The binder covers a largely helical surface of the bacterial chromosome-partitioning ATPase Soj. Part of this surface comes from helices near the target's N terminus, where hydrophobic side chains lie among charged ones, and the rest from its C-terminal helix and nearby loops. The binder is a helical miniprotein of 85 residues.

Target sequence: MSSQELVGLAEVADLANVSRTVVSNWRTRDNRFPTPVADLRSGPVFDFDDIVKYLMRRKKAVAQVIATINLKGGVGKTTTTIGLAEFLSAEFGKKVLVIDLDPQTNATTVLIGEDRWRELNDRGQTLVSLFTDALRRAGEDASFDLDASLQRQVSPVKEVRTVDLLPSSLDLIDVQDRLASMPSGQFYSDNPTDLLRRAVKPVLNNYDYVLVDCPPNLGIVTLNGLRIADGYIIPTIPDVLSTYGIPQIQSRVMSFADNIGETIHELGIVITKYRSASTVHATTINRLVDSEDLPPVFDTWVPEGNAIAASAEYSTTATLRQKYQYQGGYEVFRALAKEFISAADEIA

Starting binder sequence: SLTKKQMKLSRKVITEAEDLADDLDDEGMTDPEDMVVEVIRILRAKYPEITGRIIRVVINAVQNWAPQEAAGLGEKRKRRRRARR

The predicted pose of the binder on its target:
């Protein structure tokens, strides 16, 4: 017994969460848009099944760009970024770009190792060259080469095949300071927070997700990450001192977004280095969850553990199960990546 | 953007979508597109407050769903069964 549910254009727009104008453009520009089952005086009528299948097939054409931000170091930011990238790739079939903006280069060296990083750094094939180019005088040539700097199919985990990297360097520390010191009236063609956006535009369409690993500050380099971000996550240890900075992060990101005329969404707080026996951790998590003014808290909490800490080191394995085989790390990061996908979809 | 109430609904619905995907797979529905359509139909009937943004979340949840068999284990995924009366 078939039961055909029918929908008009208004219902299609509601189902797709877009305006009727967007649906009209789909009808005229996308030859895969379903054919109406009837044309009534009130408008065309479509099979619900056909519309849902169209929406399933219609993927977002550009990457979701998510920054990882905290003003404190040592909160598990890099471990979170790398775990998300590897699991999004191997477990969920996503194409991921990691942009490492942190001068400590932790994400870079976890993904490609120190030897390969040193080779790239000696050739100027890191993001340092991009930001150094912004400091050049009239008549000097730009040196940043996106194609040479972009490292493809990184990660020492063999089954992780769709993670790419734009590497960092320690030299970003000095360049960041020099960029922050530039006078506003100097002969400088553009906003210094726009450098990364312009450089990566040609490649963003190749990815489902771009994860930006930011340094523990809100300086010019971090603002370049935020300039391209659709949203951000805040990895944090659930203690009093580590969580006091969250309202400052929210305020600073909101101010920057307002200044550039964009929206940068709060995906949420990711609990890291969680200790189940800690009363402080439990109390702090409850406070974060109950607060209406703070970002939402991810349901998946990353525990403190030696195996998870060791995952931030360069080590060749065949599978993610091998890399995370102890202390439930595989199940935690798989669940975190799944929750991340849902959170990113909610802000799309 | 979604409210916190809508986010709680979204997370609940994702869990149910995955359970429904398991059930449909056990009943022999293997076409991913047919599975997505049926999951959304069931969930819309159960939760009339579901919005288009939550529907997109459900589509992605079912597309990313995989039985443990797809992970190369070579064994049927173990199911939780309801007690028979």
């Amino acid at each position: 017994m078939s039961s055909q549910e029918l929908v008009g254009l208004a219902e299609v727009a509601d189902l797709a969460n877009v305006s009727r104008t967007v649906v009209s453009n789909w009808r005229t520009r996308d030859n895969r848009f379903p054919t109406p089952v009837a044309d009534l005086r009130s408008g065309p009528v479509f099979d619900f099944d056909d519309i849902v299948k169209y929406l399933m097939r219609r993927k977002k054409a550009v990457a979701q760009v998510i920054a990882t931000i905290n003003l404190k170091g040592g909160v598990g930011k890099t471990t979170t970024t790398i775990g998300l990238a590897e699991f999004l790739s191997a477990e969920f079939g996503k194409k991921v770009l990691v942009i490492d903006l942190d001068p400590q280069t932790n994400a870079t060296t976890v993904l490609i190792g120190e030897d390969r990083w040193r080779e790239l750094n000696d050739r100027g094939q890191t993001l340092v060259s991009l930001f150094t180019d912004a400091l050049r005088r009239a008549g000097e040539d730009a040196s940043f080469d996106l194609d040479a700097s972009l490292q493809r199919q990184v990660s020492p985990v063999k089954e992780v095949r769709t993670v790419d990297l734009l590497p960092s360097s320690l030299d970003l520390i000095d360049v960041q300071d020099r960029l922050a010191s530039m006078p506003s009236g100097q002969f400088y063609s553009d906003n210094p927070t726009d450098l990364l956006r312009r450089a990566v535009k040609p490649v963003l369409n190749n990815y489902d997700y771009v994860l930006v690993d930011c340094p523990p500050n809100l300086g010019i380099v971090t603002l370049n990450g935020l300039r391209i971000a659709d949203g951000y996550i805040i990895p944090t240890i659930p203690d009093v001192l580590s969580t006091y900075g969250i309202p400052q992060i929210q305020s600073r990101v909101m101010s920057f977004a307002d200044n550039i005329g964009e929206t940068i969404h709060e995906l949420g707080i990711v609990i890291t280095k969680y200790r189940s026996a800690s009363t402080v951790h439990a109390t702090t998590i409850n406070r974060l969850v109950d607060s209406e003014d703070l970002p939402p808290v991810f349901d998946t909490w990353v525990p403190e553990g030696n195996a998870i800490a060791a995952s931030a080191e360069y080590s060749t394995t065949a599978t993610l199960r091998q890399k995370y085989q102890y202390q439930g790390g595989y199940e935690v990061f798989r669940a975190l990546a799944k929750e991340f996908i849902s959170a990113a979809d909610e802000i799309a | 953007s979604l409210t916190k109430k809508q986010m709680k609904l979204s997370r609940k619905v994702i869990t149910e979508a995955e359970d429904l995907a398991d059930d449909l797979d056990d009943e022999g529905m293997t076409d991913p597109e047919d599975m997505v359509v049926e999951v959304i139909r069931i969930l819309r009937a159960k939760y009339p407050e579901i919005t288009g943004r939550i529907i997109r979340v459900v589509i992605n949840a079912v597309q990313n769903w995989a039985p443990q068999e797809a992970a190369g284990l070579g064994e049927k995924r173990k199911r939780r069964r309801r007690a028979r009366r």

Every structure and binding outcome here is computed, and nothing has been measured. Each variant is compared with the parent sequence, meaning the best design up to that point, and swaps always refer to binder residues.

## Variant 1: R11->M + V37->M

The R11->M + V37->M substitution is predicted to be neutral for affinity. In binder helix 1, methionine gives up the salt bridge from R11 to target D299. In helix 2, M37 still lies against target D49 and V52 but trades K53 for F48, and the binder shifts. New packing may offset the lost charge pairing. The parent sequence stays.

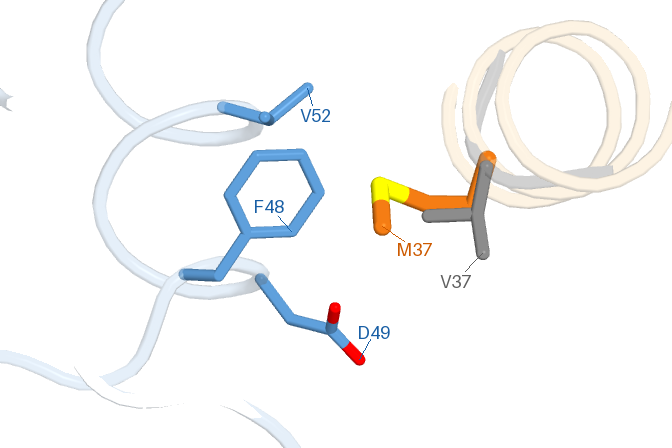
V37->M beside target F48, D49 and V52, with the old binder laid onto the new pose, the old side chain gray, the new one orange and target residues blue. Only one of the repeated predictions is pictured each time, with dashes for its possible hydrogen bonds; the text counts only contacts that most of the models share.

## Variant 2: V37->T + I55->L

For the V37->T + I55->L variant, predicted binding is worse. In the parent, V37 rests on target D49, V52 and K53, while I55 in helix 3 meets target L15. The variant cannot be placed reliably, so its contacts are unknown. Threonine puts a hydroxyl where a methyl sat, and leucine moves a branch point; either could spoil the fit. Neither swap is kept.

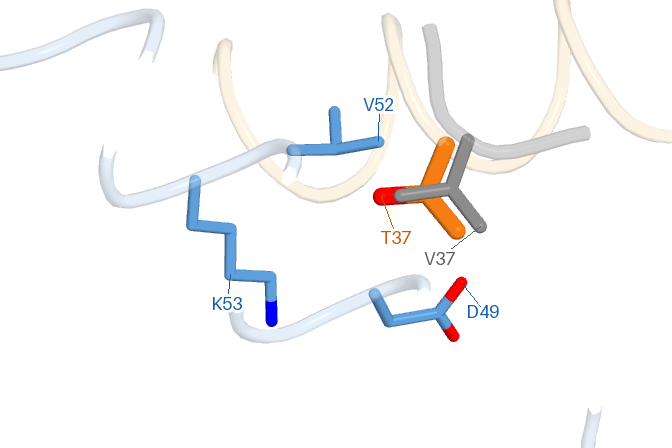
V37->T with target D49, V52 and K53.

## Variant 3: V36->A + R56->H

The complex with the V36->A + R56->H variant is modelled as tighter than the parent's. Alanine keeps valine's contact with target M56. In helix 3, H56 retains arginine's hydrogen bond to the backbone of target A348, adds one to that of L15, and nestles against A16, N17 and A348.

The compact ring seems to suit this junction between the target's two ends, although the pose shifts and the smaller alanine may share the credit. Both swaps enter the parent sequence.

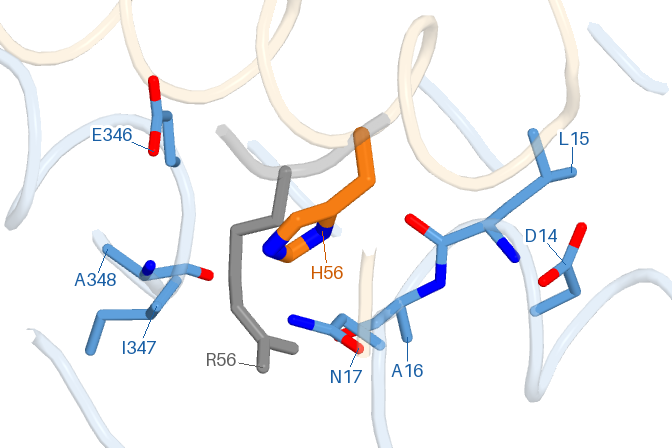
R56->H between target residues D14 to N17 and E346 to A348.

## Variant 4: A36->L + Q68->I

With A36->L + Q68->I in place, the binder is expected to match the parent. Leucine reaches target V52 as well as M56, but binder V37 loses its own contact with V52, so packing may simply be redistributed. Isoleucine drops the faint contact between Q68 and target K94. The parent is unchanged.

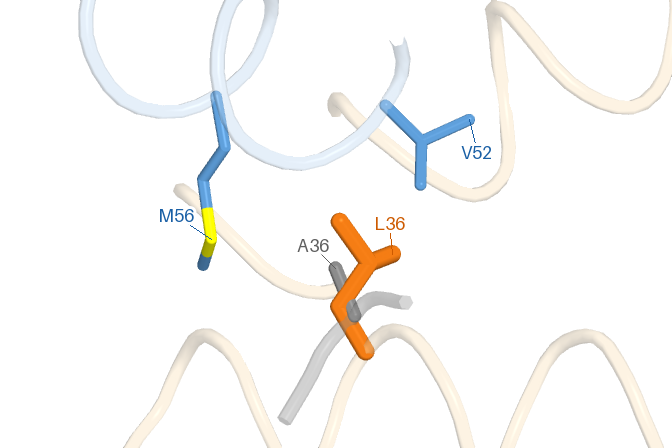
A36->L next to target V52 and M56.

## Variant 5: R41->E + I59->R

R41->E + I59->R yields a binder predicted to grip the target far less firmly. The parent's R41 forms a salt bridge with target D49, and its I59 sits among target V52, L55 and M56. No dependable pose emerges for the variant. Glutamate would face a like charge, and arginine would bring charge into a hydrophobic patch, but their effects cannot be separated. Both are dropped.

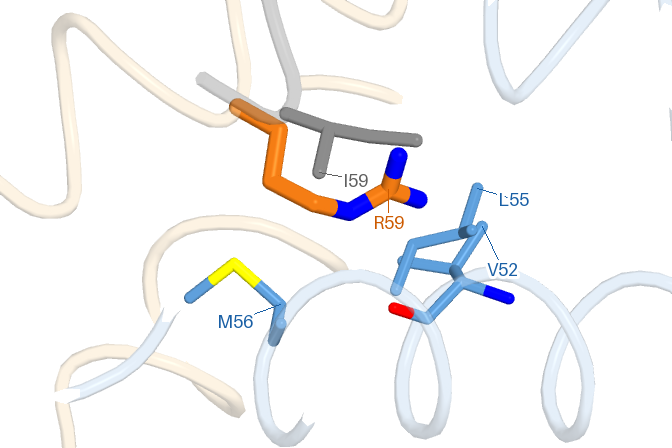
I59->R near target V52, L55 and M56, with the variant laid onto the earlier design's pose.

## Variant 6: N60->I + Q63->I

The N60->I + Q63->I substitution leaves computed affinity about the same. In helix 3, N60 hydrogen bonds to the backbone of target D345, whereas I60 leans on target K59 and A348. Position 63 keeps target M56 and K59 but loses K60. Extra hydrophobicity appears to offer no net benefit at this partly polar edge, and the parent keeps its amides.

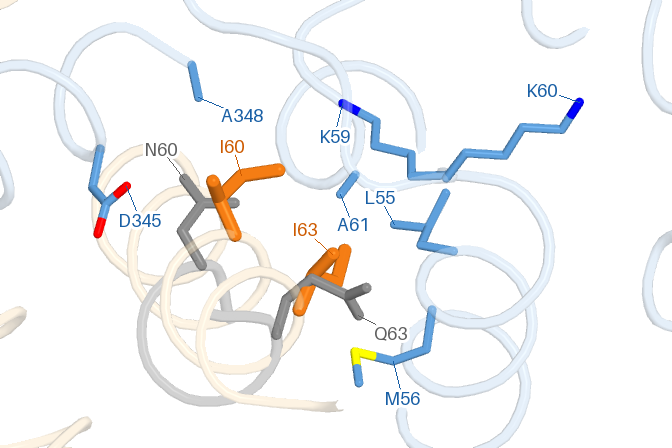
N60->I + Q63->I among target residues including M56, K59, K60, D345 and A348.

## Variant 7: I14->V + R80->W

For the I14->V + R80->W variant, the modelled interface binds better. I14 only grazes target S342, D345 and E346, and valine grazes just S342. Neither residue at position 80, in helix 4, holds a steady contact here.

Binder E18 gains a salt bridge to target K338, perhaps because a smaller neighbour lets helix 1 settle, yet binder K4 and I59 lose contacts. The contacts do not clearly explain the gain. Both swaps are carried forward.

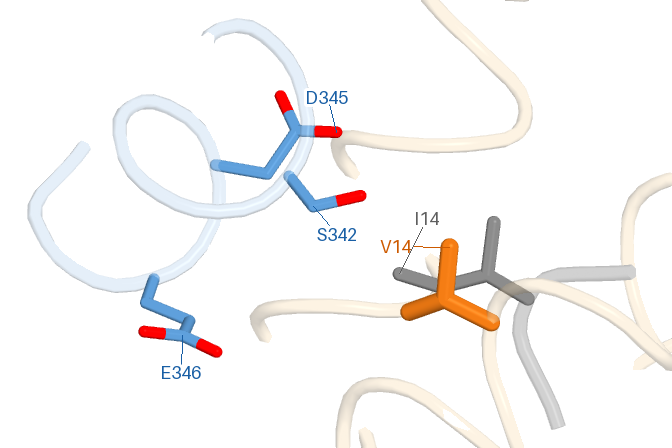
I14->V facing target S342, D345 and E346.

## Variant 8: R77->H

The complex with the R77->H variant is predicted to be about as tight as the parent's. From helix 4, arginine hydrogen bonds to the backbone of target S89 and A90, while histidine makes no lasting contact. Those bonds may be worth little, or a new contact between binder L2 and target E346 may compensate. R77 stays.

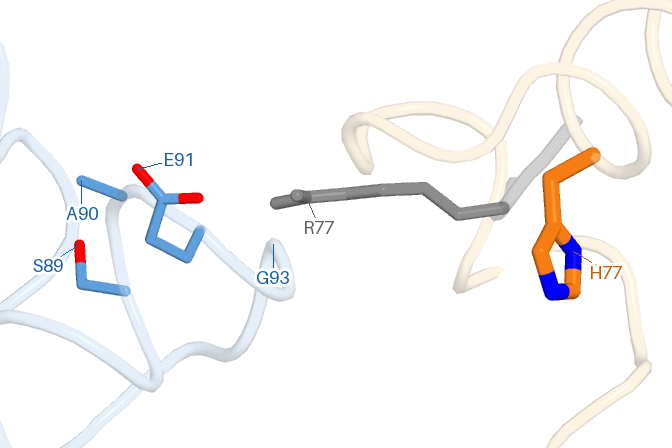
R77->H near target S89, A90, E91 and G93.

## Variant 9: I59->Y

With I59->Y in place, the binder is predicted to underperform the parent. Isoleucine contacts target V52, whereas tyrosine lies on M56 and the pose shifts. Binder A36 loses target M56, and binder I55 loses target L15. The ring is probably too bulky for this spot, displacing its neighbours at a cost that new contacts with target F48 and E5 do not repay. I59 is retained.

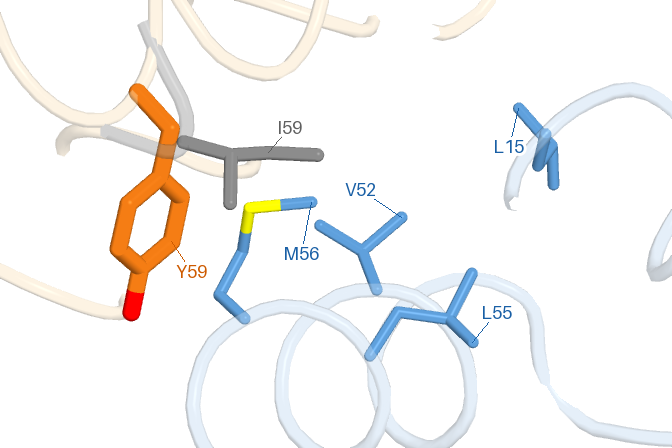
I59->Y with target L15, V52, L55 and M56.

## Variant 10: V37->R + E69->Y

V37->R + E69->Y yields a binder expected to hold the target much less firmly. The parent's V37 fits against target D49, V52 and K53, while its E69 has no stable partner. The variant's placement is too uncertain to read. A long, positive side chain crowded against target V52 and K53 is the likelier culprit, though tyrosine is not ruled out. Neither swap survives.

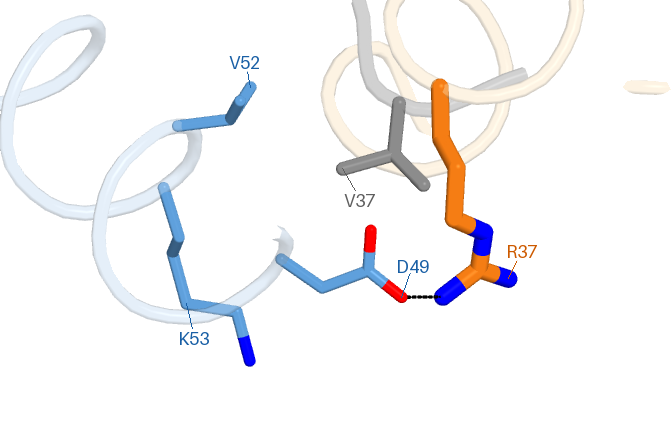
V37->R with target D49, V52 and K53.

## Variant 11: G52->Y

The G52->Y substitution enhances predicted affinity. Glycine, early in helix 3, scarcely reaches target D14 and L15. Tyrosine spreads across target V7, E11, L15 and F48 and hydrogen bonds to E5.

It apparently fills vacant space, with a ring suited to the hydrophobic surface and a hydroxyl suited to the acidic rim. The gain comes even though binder R41 loses its salt bridge to target D49. Y52 joins the parent sequence.

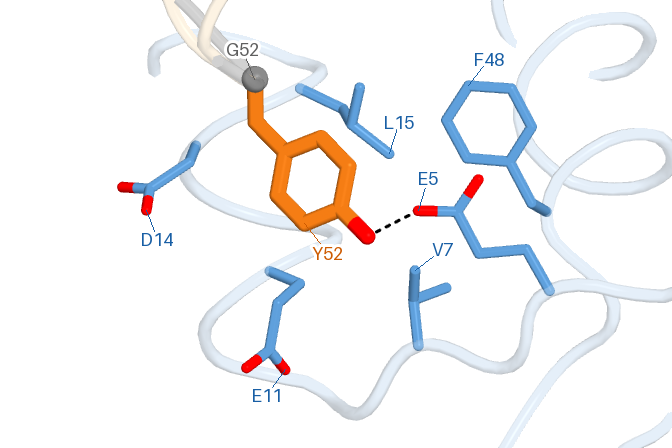
G52->Y amid target E5, V7, E11, D14, L15 and F48.

## Variant 12: P32->M

For the P32->M variant, computed binding is essentially no different. Proline, near the beginning of helix 2, brushes target M56, and methionine makes fuller contact with it. Other binder side chains already lie around that residue, so further cover may add little. The parent stands.

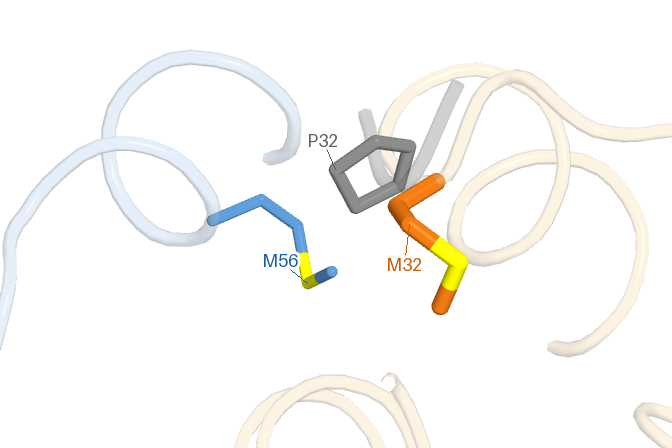
P32->M beside target M56.

## Variant 13: L2->D + S10->H

The complex with the L2->D + S10->H variant is modelled as about equal to the parent's in tightness. In the binder's opening loop, aspartate abandons leucine's contact with target E346. In helix 1, histidine turns serine's marginal contact with that same glutamate into packing and a hydrogen bond. Loss and gain may cancel, and neither swap is adopted.

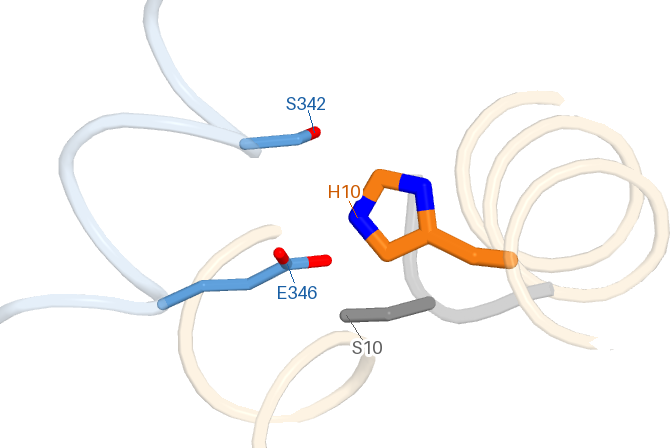
S10->H with target S342 and E346.

## Variant 14: P32->M + P67->E

With P32->M + P67->E in place, the binder is predicted to outperform the parent. M32, like proline, only skims target M56 here. In helix 3, P67 has no steady partner, but glutamate forms a salt bridge with target K94, despite lying near the like charge of target D208. Binder L73 and K76 also engage target F92 and the A90 backbone, respectively, and binder S10 hydrogen bonds to target E346.

Because P32->M alone is neutral on the same parent, E67 probably supplies the gain. Both swaps go forward.

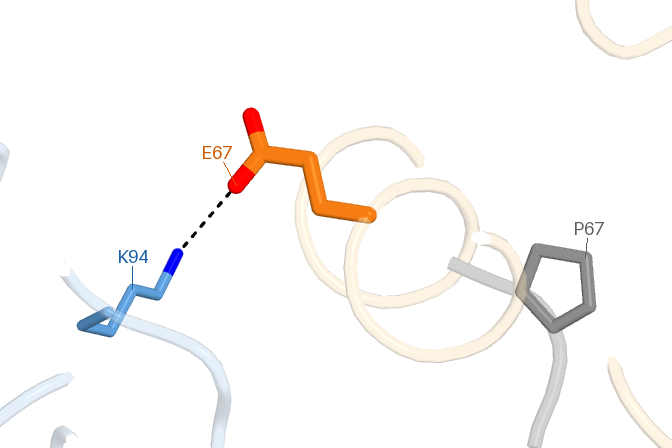
P67->E and target K94, with the old binder laid onto the new pose.

## Variant 15: S10->A + D34->E

S10->A + D34->E yields a binder with a weaker predicted grip. Alanine cannot make serine's hydrogen bond to target E346, while glutamate preserves aspartate's salt bridge to target K53. The missing hydroxyl is the more visible explanation, but the longer, more flexible acid could also carry a cost. The parent keeps S10 and D34.

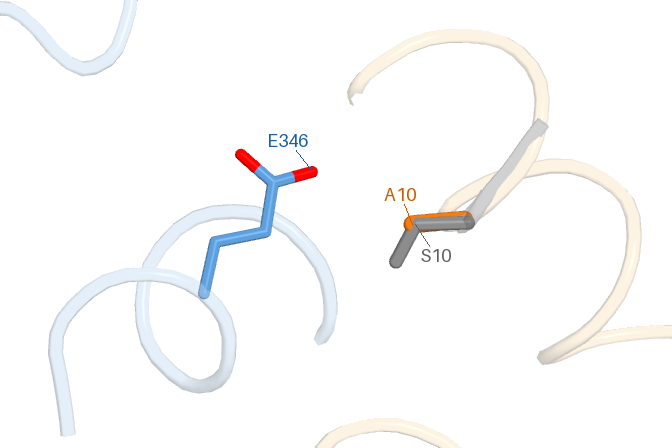
S10->A opposite target E346.

## Variant 16: T15->Q + E18->D

The T15->Q + E18->D substitution has little effect on predicted affinity. Both helix 1 positions face target K338. Glutamine loses threonine's hydrogen bond to it, while aspartate maintains glutamate's salt bridge. Keeping the charge pair may be enough, or a new bond from binder K4 to the backbone of target P295 may compensate. The swaps are not kept.

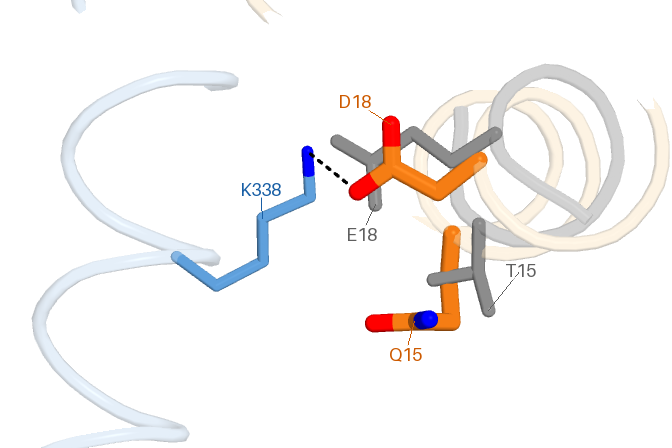
T15->Q + E18->D around target K338.

## Variant 17: V14->S

For the V14->S variant, the interface is computed to bind better. Valine hardly meets target S342, whereas serine hydrogen bonds to both S342 and K338. Binder R11 also settles against target S342, though it loses a salt bridge to E339. A small hydroxyl-bearing residue seems to fit this polar stretch better than a hydrophobic one. S14 is kept.

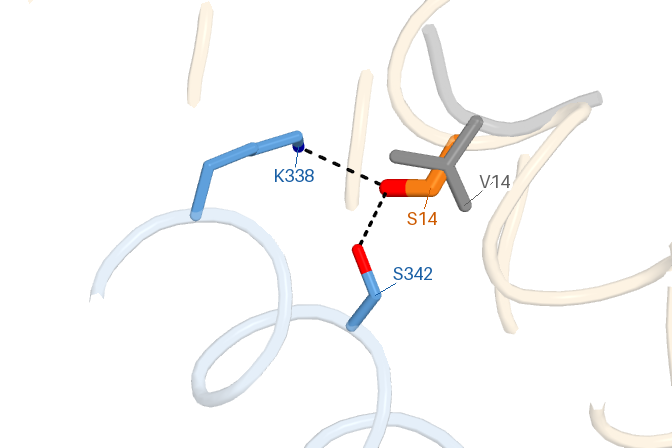
V14->S with target K338 and S342.

## What the predictions favor

Variant 17 is the best design overall, with predicted binding far better than that of the start. It carries I14->S + P32->M + V36->A + G52->Y + R56->H + P67->E + R80->W.

Final binder sequence: SLTKKQMKLSRKVSTEAEDLADDLDDEGMTDMEDMAVEVIRILRAKYPEITYRIIHVVINAVQNWAEQEAAGLGEKRKRWRRARR

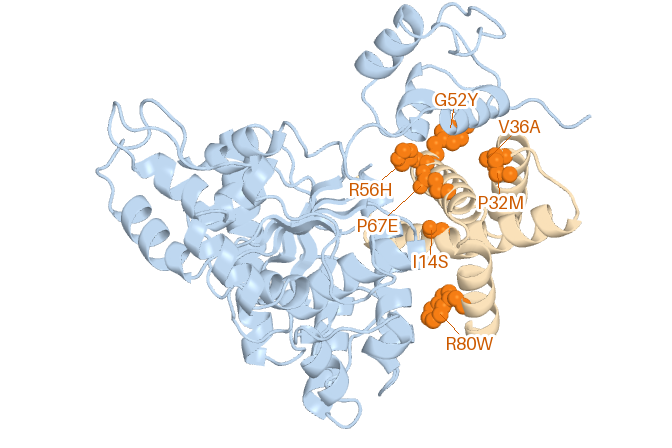
The whole final complex, with the target pale blue, the binder pale orange and side chains that differ from the start as orange spheres.

The predictions favor a hydrophobic core in which binder A36, V37, I40, I55 and I59 cover target L15, F48, V52, L55 and M56. Leucine at binder position 36 and methionine at 37 appear tolerated. Beside this core, they favor tyrosine at binder position 52, reaching toward target V7 and E5. Binder H56 fits against target L15 to N17, although its benefit is seen only together with A36.

Along the target's C-terminal helix, polar partners are favored: a hydrogen-bonding residue at binder position 10 for target E346, serine at 14 for target K338 and S342, and an acid at 18 for K338. Binder acids at 33, 34 and 67 pair with target R57, K53 and K94, respectively. Binder W80 lies on target E331, R334 and A335 in the final model, but its contribution is never isolated.

The predictions argue against a bulky ring at binder position 59. Less certainly, since the swaps come in pairs, they also argue against arginine at 37 or 59, threonine at 37, charge reversal at 41 and loss of hydrogen bonding at 10.